# Mutations in a nanobody modelled against a ParE-like toxin domain

A phenylalanine on a β-strand, with isoleucine and leucine side chains nearby and charged residues farther out, marked the site studied here. The target was a bacterial ParE-like toxin domain-containing protein, and the binder was a nanobody with three binding loops, CDR1 to CDR3.

Target sequence: MRHFASPSYWECYERLPENIRNIANKNFKLLKTNPSLPSLHLKKVKRYYSVRIGMKYRALGIGIKEGILWFWIGTHSEYDKIISQIG

Starting nanobody: QVKLEESGGGSVQAGGSLRLSCAASGHISLILAMGWFRQVPGKEREGVARIEILTDRKWYADSVRDRFTISQDNAKNTVYLQMNSLKLEDTAIYYCTLEAILSEDEPEFEIVWGQGTQVTVSS

The predicted pose of the binder on its target:
Amino acid sequence: MRHFASPSYWECYERLPENIRNIANKNFKLLKTNPSLPSLHLKKVKRYYSVRIGMKYRALGIGIKEGILWFWIGTHSEYDKIISQIG
Amino acid sequence: QVKLEESGGGSVQAGGSLRLSCAASGHISLILAMGWFRQVPGKEREGVARIEILTDRKWYADSVRDRFTISQDNAKNTVYLQMNSLKLEDTAIYYCTLEAILSEDEPEFEIVWGQGTQVTVSS
């Protein structure tokens, strides 16, 4: 399974605190090699995928032919609002 | 098939205002962002304004900050660029952009560009 990130993901990523960007980098390396790690909390919510980035952050993706396209990363509270809109 | 319908361009004297509109239509699974780029002949395209549709977060180029305002009408899949205090250097072709996931059966990220709208600012 392959993982891709859109320009919108990177715009969100650049606004993150440095320590959270580091966790995101680590977690996406782990997604490529060991996606079943419990700390990742990779799960599917309808057609969307989410992963945990530390305690307070989440990333959102959508399934594509070749894998998952990640399009957003941000706080858990923003995640809840977005999922209620599109989920 | 996705289309961007652009309007609102034209000629205006320096200090005046124009409002650009861009409506997205067609088979779109999820809109992530919309915005404008502009191009002066002989130069590369440059970003002007961008809005993240899901969060309403906005970005502006330094050259237009405080003079231009981007906004959205989610019900119509439309964004607007209010351009105030226009300067001669704002003369350019303005291109609407759409960042979206197209198709529900085989979702794919795409950037779609409009045909462009001429804005001419004269003294």
């Amino acid at each position: 399974m392959r993982h891709f990130a859109s320009p919108s993901y990177w715009e969100c990523y650049e606004r993150l605190p440095e320590n959270i960007r580091n966790i995101a980098n680590k977690n996406f390396k782990l997604l490529k090699t060991n996606p079943s790690l419990p700390s990742l909390h990779l799960k599917k919510v309808k057609r969307y995928y989410s992963v945990r980035i530390g305690m307070k952050y989440r990333a959102l993706g959508i399934g594509i032919k070749e894998g998952i396209l990640w399009f957003w990363i941000g706080t858990h509270s923003e995640y809840d609002k977005i999922i209620s809109q599109i989920g | 098939q996705v289309k961007l319908e652009e309007s609102g361009g034209g000629s205006v004297q320096a200090g005046g205002s124009l409002r650009l509109s861009c409506a997205a239509s067609g088979h779109i699974s999820l809109i992530l962002a919309m915005g404008w780029f502009r191009q002066v002949p002989g130069k590369e395209r440059e970003g002007v304004a961008r809005i993240e549709i899901l969060t309403d977060r906005k970005w502006y180029a330094d050259s237009v900050r405080d003079r231009f305002t981007i906004s959205q009408d989610n019900a119509k899949n439309t964004v607007y660029l209010q351009m105030n205090s226009l300067k001669l250097e704002d003369t350019a072709i303005y291109y609407c952009t759409l960042e979206a996931i197209l198709s529900e059966d085989e979702p794919e990220f795409e950037i779609v560009w409009g045909q462009g709208t001429q804005v001419t600012v004269s003294s």

All structures and outcomes were computational predictions, and none was checked by experiment. Each design was made from, and compared with, the best so far, called the parent. Mutations were always in the binder, and numbering is sequential along each chain.

## 1. Position 29

Serine 29 to tyrosine replaced a CDR1 residue hydrogen-bonded to target Arg47. The mutation was predicted to weaken binding. Tyr29 kept a backbone bond to Arg47, lay against target Arg47 and Ile62, and hydrogen-bonded to the target's Gly63 backbone. However, the binder shifted, and its Ile101 and Phe109 left target Ile62 and Leu69, respectively, which may have outweighed the gains.

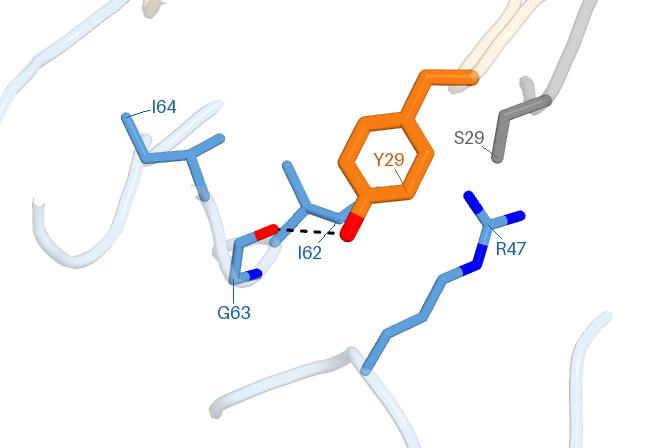
Serine 29 (old side chain, gray) to tyrosine (new, orange), with target Arg47, Ile62 and Gly63 in blue. Each close-up shows one of several predicted models, with close polar atoms joined by dashes; a bond that most other predictions lack is treated as absent in the text.

## 2. Position 30

Leucine 30 to isoleucine altered a CDR1 contact with target Phe71, the strand phenylalanine, and Ile86. Predicted binding was about equal to the parent's, so the parent was kept. Ile30 held Phe71 and traded Ile86 for target Tyr48, apparently an even hydrophobic exchange.

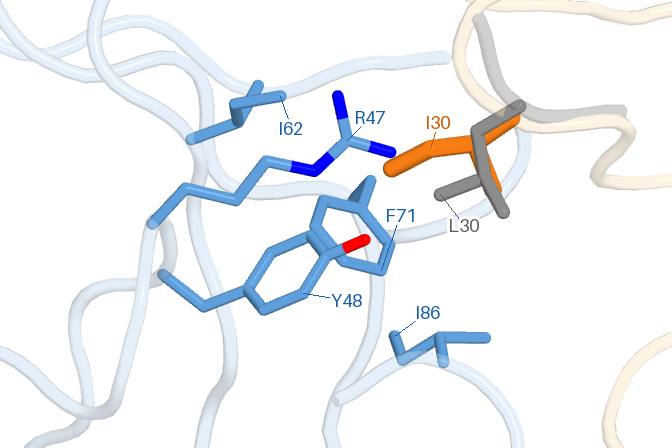
Leucine 30 to isoleucine, with target Tyr48, Phe71 and Ile86.

## 3. Positions 30, 109 and 111

Leucine 30 to glycine was combined with phenylalanine 109 to valine and isoleucine 111 to alanine, both in CDR3. Leu30 had touched target Phe71 and Ile86, Phe109 had covered target Ser6, Pro7 and Leu69, and Ile111 had grazed Pro7. The modelled interface was far worse, with no reliable placement of the binder. Shrinking three hydrophobic side chains together probably removed too much packing.

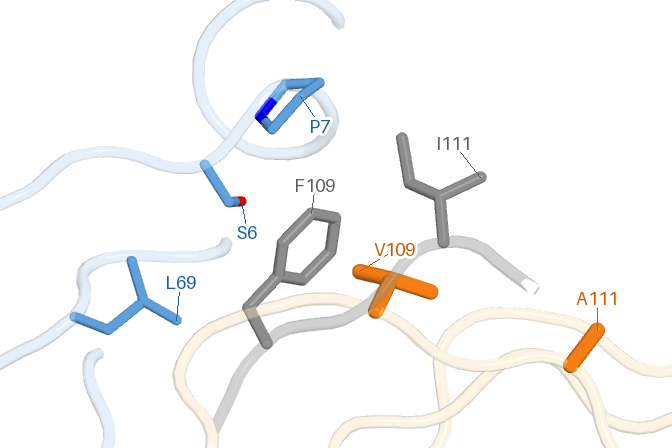
Phenylalanine 109 to valine and isoleucine 111 to alanine, with target Ser6, Pro7 and Leu69.

## 4. Position 109

Phenylalanine 109 to histidine changed the ring lying on target Ser6, Pro7 and Leu69. This lowered predicted affinity. His109 retained only Pro7, and although contacts formed elsewhere, binder Ile101 lost target Ile62. A polar ring probably suited this largely nonpolar patch less well.

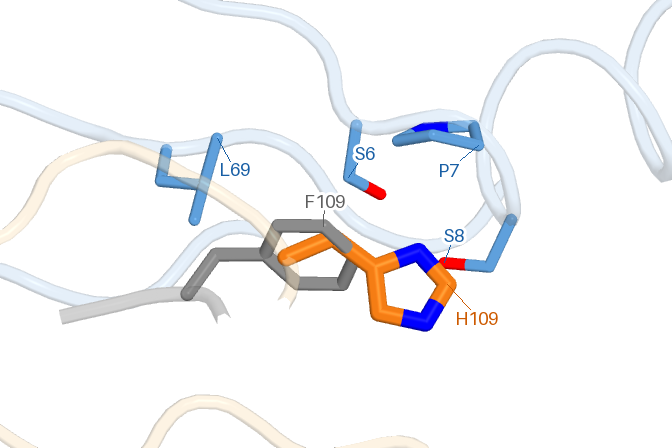
Phenylalanine 109 to histidine, with target Ser6, Pro7 and Leu69.

## 5. Position 57

Arginine 57 to aspartate reversed a CDR2 charge that formed a salt bridge with target Glu78 while lying near the like charge of target Arg15. The design was predicted to be a poorer binder than the parent, and its pose was uncertain. Losing the bridge probably cost more than relieving the repulsion gained.

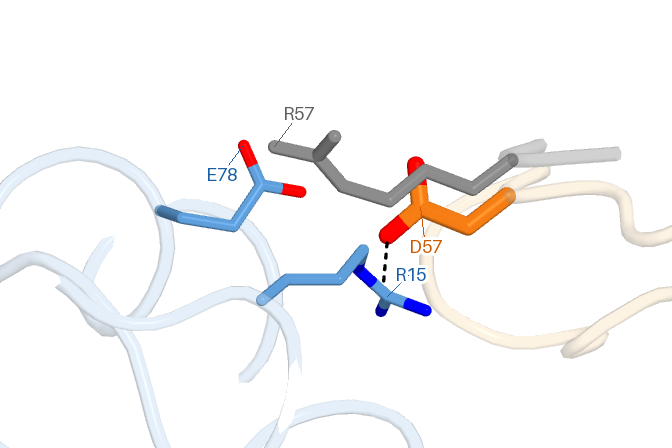
Arginine 57 to aspartate, with target Arg15 and Glu78.

## 6. Positions 52, 101 and 107

This design carried glutamate 52 to tyrosine in CDR2, with isoleucine 101 to leucine and proline 107 to aspartate in CDR3. Glu52 had formed a salt bridge with target Arg15, Ile101 had touched target Ile62 and Phe71, and Pro107 had touched Ile62. The computed interface bound worse. In a shifted pose, Tyr52 met target Ser8 and hydrogen-bonded to target Glu11, Leu101 kept only Ile62, and Asp107 met target Lys65. Binder Leu30 also left Phe71, so reduced cover of that ring and the lost bridge were both plausible causes.

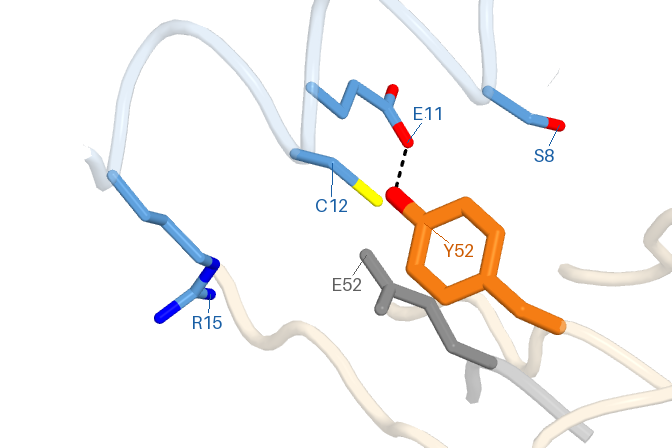
Glutamate 52 to tyrosine, with target Ser8, Glu11 and Arg15.

## 7. Position 54

Leucine 54 to lysine replaced a CDR2 residue resting on Ile82 in a target helix. Predicted binding fell sharply, and no dependable pose emerged. A charged side chain was probably costly to bury against this hydrophobic surface.

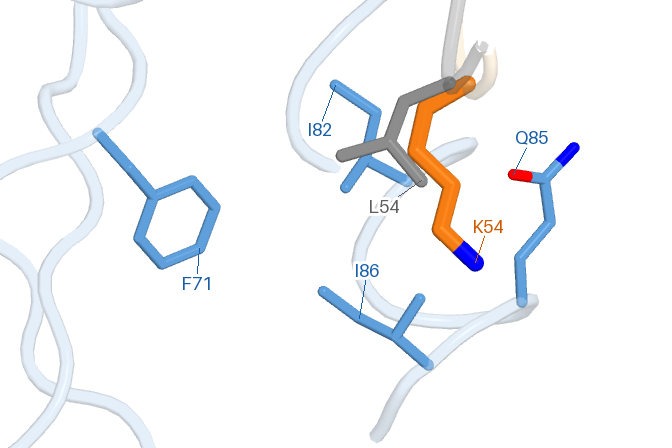
Leucine 54 to lysine, laid onto the parent's pose, with target Phe71, Ile82 and Ile86.

## 8. Positions 30, 57 and 101

Leucine 30 to phenylalanine and isoleucine 101 to phenylalanine enlarged two residues touching target Phe71, while arginine 57 to leucine replaced the partner of target Glu78. The result was a much poorer predicted binder than the parent, without a settled pose. Crowding around Phe71, loss of the salt bridge, or both could have been responsible.

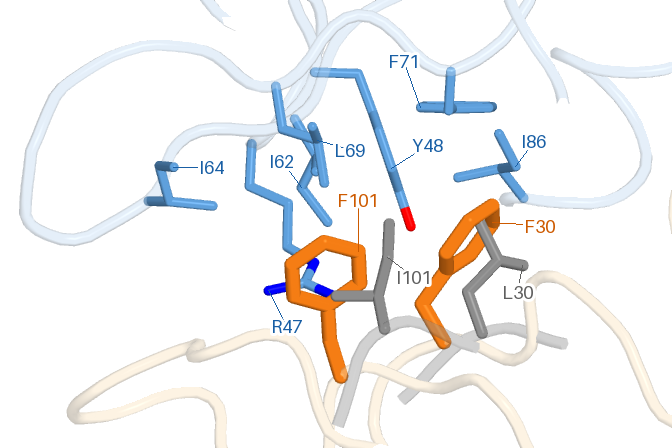
Leucine 30 and isoleucine 101 to phenylalanine, with target Ile62, Phe71 and Ile86.

## 9. Position 108

Glutamate 108 to lysine reversed the charge of a CDR3 residue with no stable target contact. The modelled interface bound better, and this design became the parent. Lys108 made no stable contact either, so the contacts did not explain the gain.

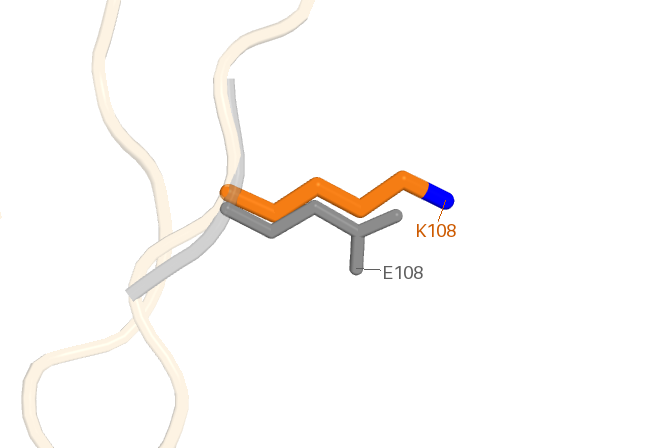
Glutamate 108 to lysine, with no target residue near enough to draw.

## 10. Positions 29, 55 and 99

Serine 29 to alanine was combined with threonine 55 to isoleucine in CDR2 and glutamate 99 to lysine in CDR3. Ser29 had hydrogen-bonded to target Arg47, Thr55 had rested on target Ile82, and Glu99 had brushed target Pro7 and Ser8. Together the mutations greatly weakened predicted binding and left the pose unresolved. The lost hydroxyl groups or the reversed charge may have contributed, but their effects could not be separated.

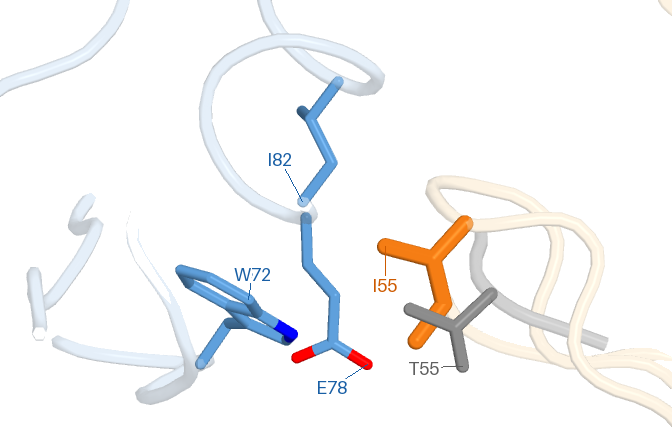
Threonine 55 to isoleucine, with target Trp72, Glu78 and Ile82.

## 11. Position 109

Phenylalanine 109 to leucine put an aliphatic side chain in place of the ring on target Ser6, Pro7 and Leu69. The design was predicted to be a far better binder and became the parent. Leu109 kept Ser6 and Leu69 but released Pro7. Binder Glu99 now lay against Pro7 and hydrogen-bonded to Ser6, while binder Arg50 bonded to target Ser8. Leucine probably made room for these polar contacts while, unlike histidine, preserving hydrophobic contact with Leu69.

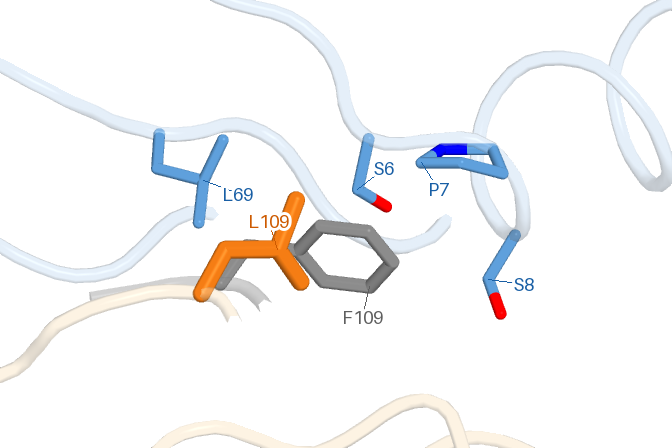
Phenylalanine 109 to leucine, with target Ser6, Pro7, Ser8 and Leu69.

## 12. Position 29

Serine 29 to phenylalanine replaced the residue hydrogen-bonded to target Arg47. The computed interface bound about as well as before, and the parent was kept. Phe29 lay against target Arg47, Tyr48 and Ile62, apparently offsetting the lost bond. Unlike tyrosine, which had been tried in an earlier parent, it did not shift the binder.

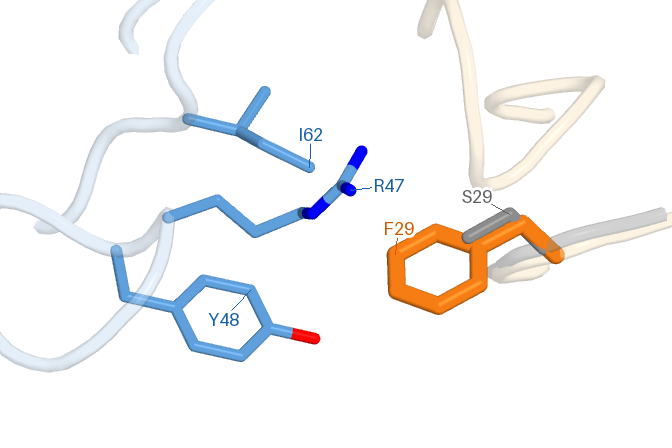
Serine 29 to phenylalanine, with target Arg47, Tyr48 and Ile62.

## 13. Positions 29, 99 and 107

Serine 29 to threonine, glutamate 99 to proline and proline 107 to valine were made together. Ser29 had bonded to target Arg47, Glu99 had hydrogen-bonded to target Ser6 and Ser8, and Pro107 had touched target Ile62. Binding was predicted to weaken greatly, with no trustworthy pose. Proline could not supply the glutamate's hydrogen bonds, a plausible cause that this design did not isolate.

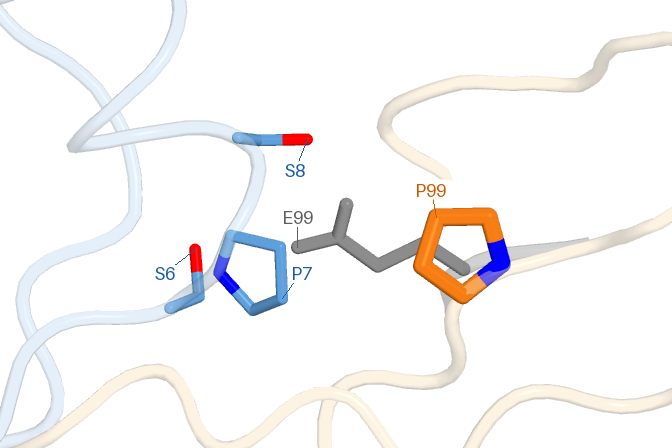
Glutamate 99 to proline, laid onto the parent's pose, with target Ser6, Pro7 and Ser8.

## 14. Position 32

Leucine 32 to phenylalanine enlarged a CDR1 residue on target Phe71. This gave a much poorer predicted binder than the parent. Phe32 kept Phe71 and reached target Leu69, but binder Leu30 lost target Ile86, and binder Pro107 moved from target Ile62 to Ile64. The ring probably disturbed an already snug hydrophobic cluster.

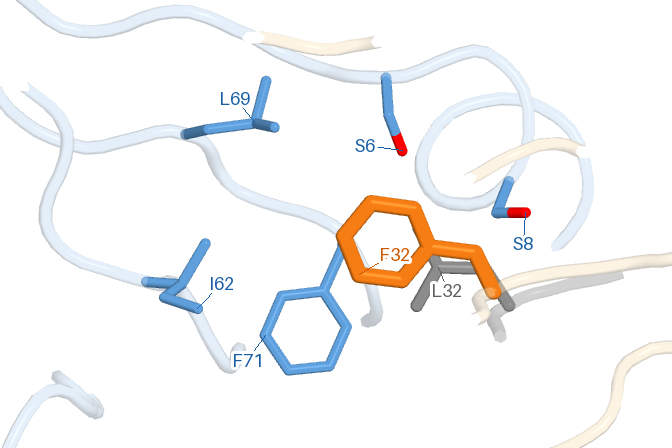
Leucine 32 to phenylalanine, with target Ile62, Leu69 and Phe71.

## 15. Position 57

Arginine 57 to lysine preserved the positive charge paired with target Glu78 and close to target Arg15. The modelled interface was far worse, and the binder could not be placed reliably. With aspartate also unfavorable, the position seemed to need arginine's reach or hydrogen-bonding geometry as well as its charge.

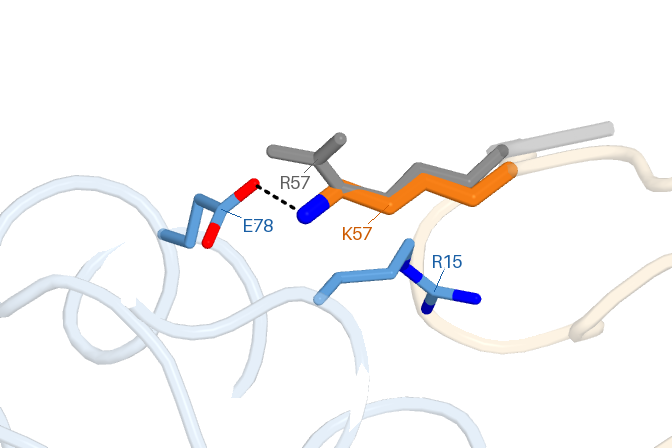
Arginine 57 to lysine, with target Arg15 and Glu78.

## 16. Positions 102, 103 and 107

Leucine 102 to isoleucine, serine 103 to tyrosine and proline 107 to tyrosine all lay in CDR3. Of the old residues, only Pro107 had steadily touched the target, at Ile62. The mutations strengthened predicted binding, and all three entered the parent. Tyr107 kept Ile62 and added a hydrogen bond to target Arg47, while Ile102 and Tyr103 made no lasting contact. The new bond may have helped, but effects of the other two on loop shape could not be excluded.

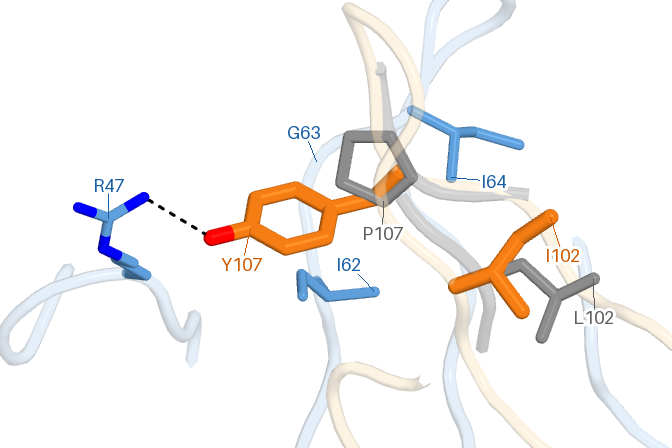
Proline 107 to tyrosine and leucine 102 to isoleucine, with target Arg47 and Ile62.

## 17. Positions 54, 107 and 111

Leucine 54 to threonine was combined with tyrosine 107 to arginine and isoleucine 111 to tyrosine. Leu54 had touched target Phe71 and Ile82, Tyr107 had engaged target Arg47 and Ile62, and Ile111 had rested on target Pro7. The design was expected to bind far worse than the parent and had no well-defined pose. Reduced hydrophobic packing and a new positive charge beside Arg47 were possible causes.

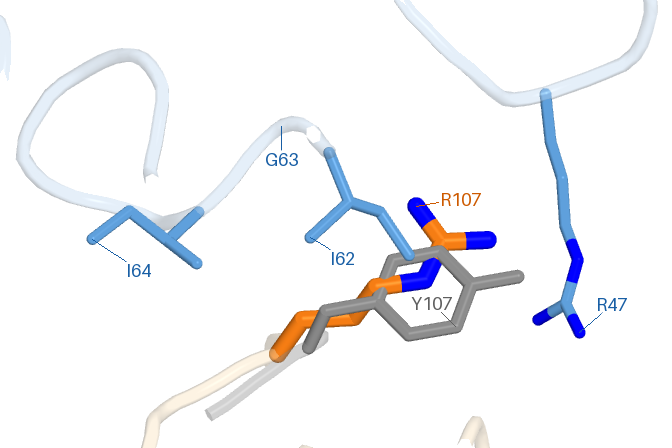
Tyrosine 107 to arginine, with target Arg47 and Ile62.

## 18. Position 30

Leucine 30 to isoleucine was tried in the current parent, where Leu30 still touched target Phe71 and Ile86. The computed interface bound essentially no differently, and the parent was kept. Ile30 now touched only target Tyr48, again suggesting that an aliphatic residue here could exchange partners at little cost.

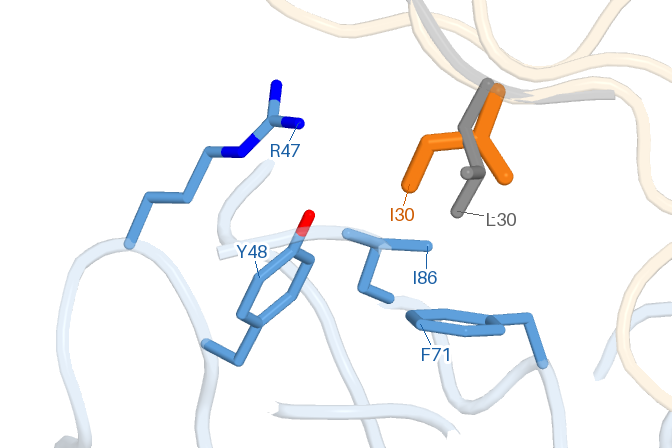
Leucine 30 to isoleucine, with target Tyr48, Phe71 and Ile86.

## The best design and the target's preferences

Design 16 was the best overall, with a confidently modelled interface and far stronger predicted binding than the starting nanobody. Its five mutations, all in CDR3, gave Ile102, Tyr103, Tyr107, Lys108 and Leu109.

Final nanobody: QVKLEESGGGSVQAGGSLRLSCAASGHISLILAMGWFRQVPGKEREGVARIEILTDRKWYADSVRDRFTISQDNAKNTVYLQMNSLKLEDTAIYYCTLEAIIYEDEYKLEIVWGQGTQVTVSS

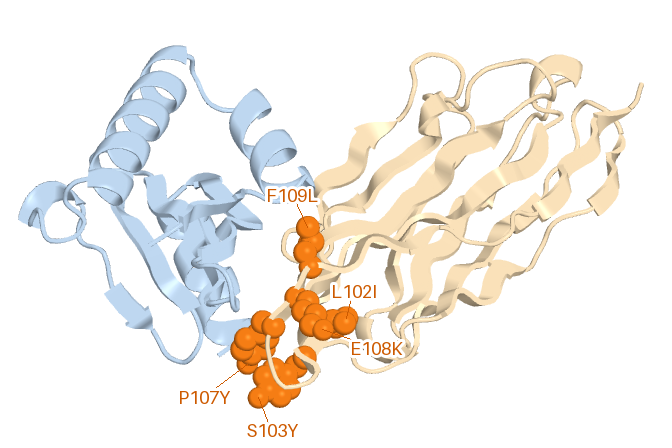
The final complex, with the target pale blue, the binder pale orange and side chains that differ from the start as orange spheres.

The predictions favored an aliphatic core of binder Leu30, Leu32, Leu54 and Ile101 around target Phe71, extending to target Ile62, Ile82 and Ile86. At binder position 109, they preferred leucine to phenylalanine or histidine against target Leu69. Around this core, the favored design paired binder Arg57 and Glu52 with target Glu78 and Arg15, respectively. It also hydrogen-bonded binder Glu99 to target Ser6 and Ser8, and binder Arg50 to Ser8. Binder Tyr107 spanned target Ile62 and Arg47, although its benefit was never isolated.

The predictions tolerated isoleucine at binder position 30 and phenylalanine at 29. They argued against tyrosine at 29, a bulky ring at 32, a positive charge at 54, shrinking several hydrophobic residues at once, and replacing Arg57, even with lysine.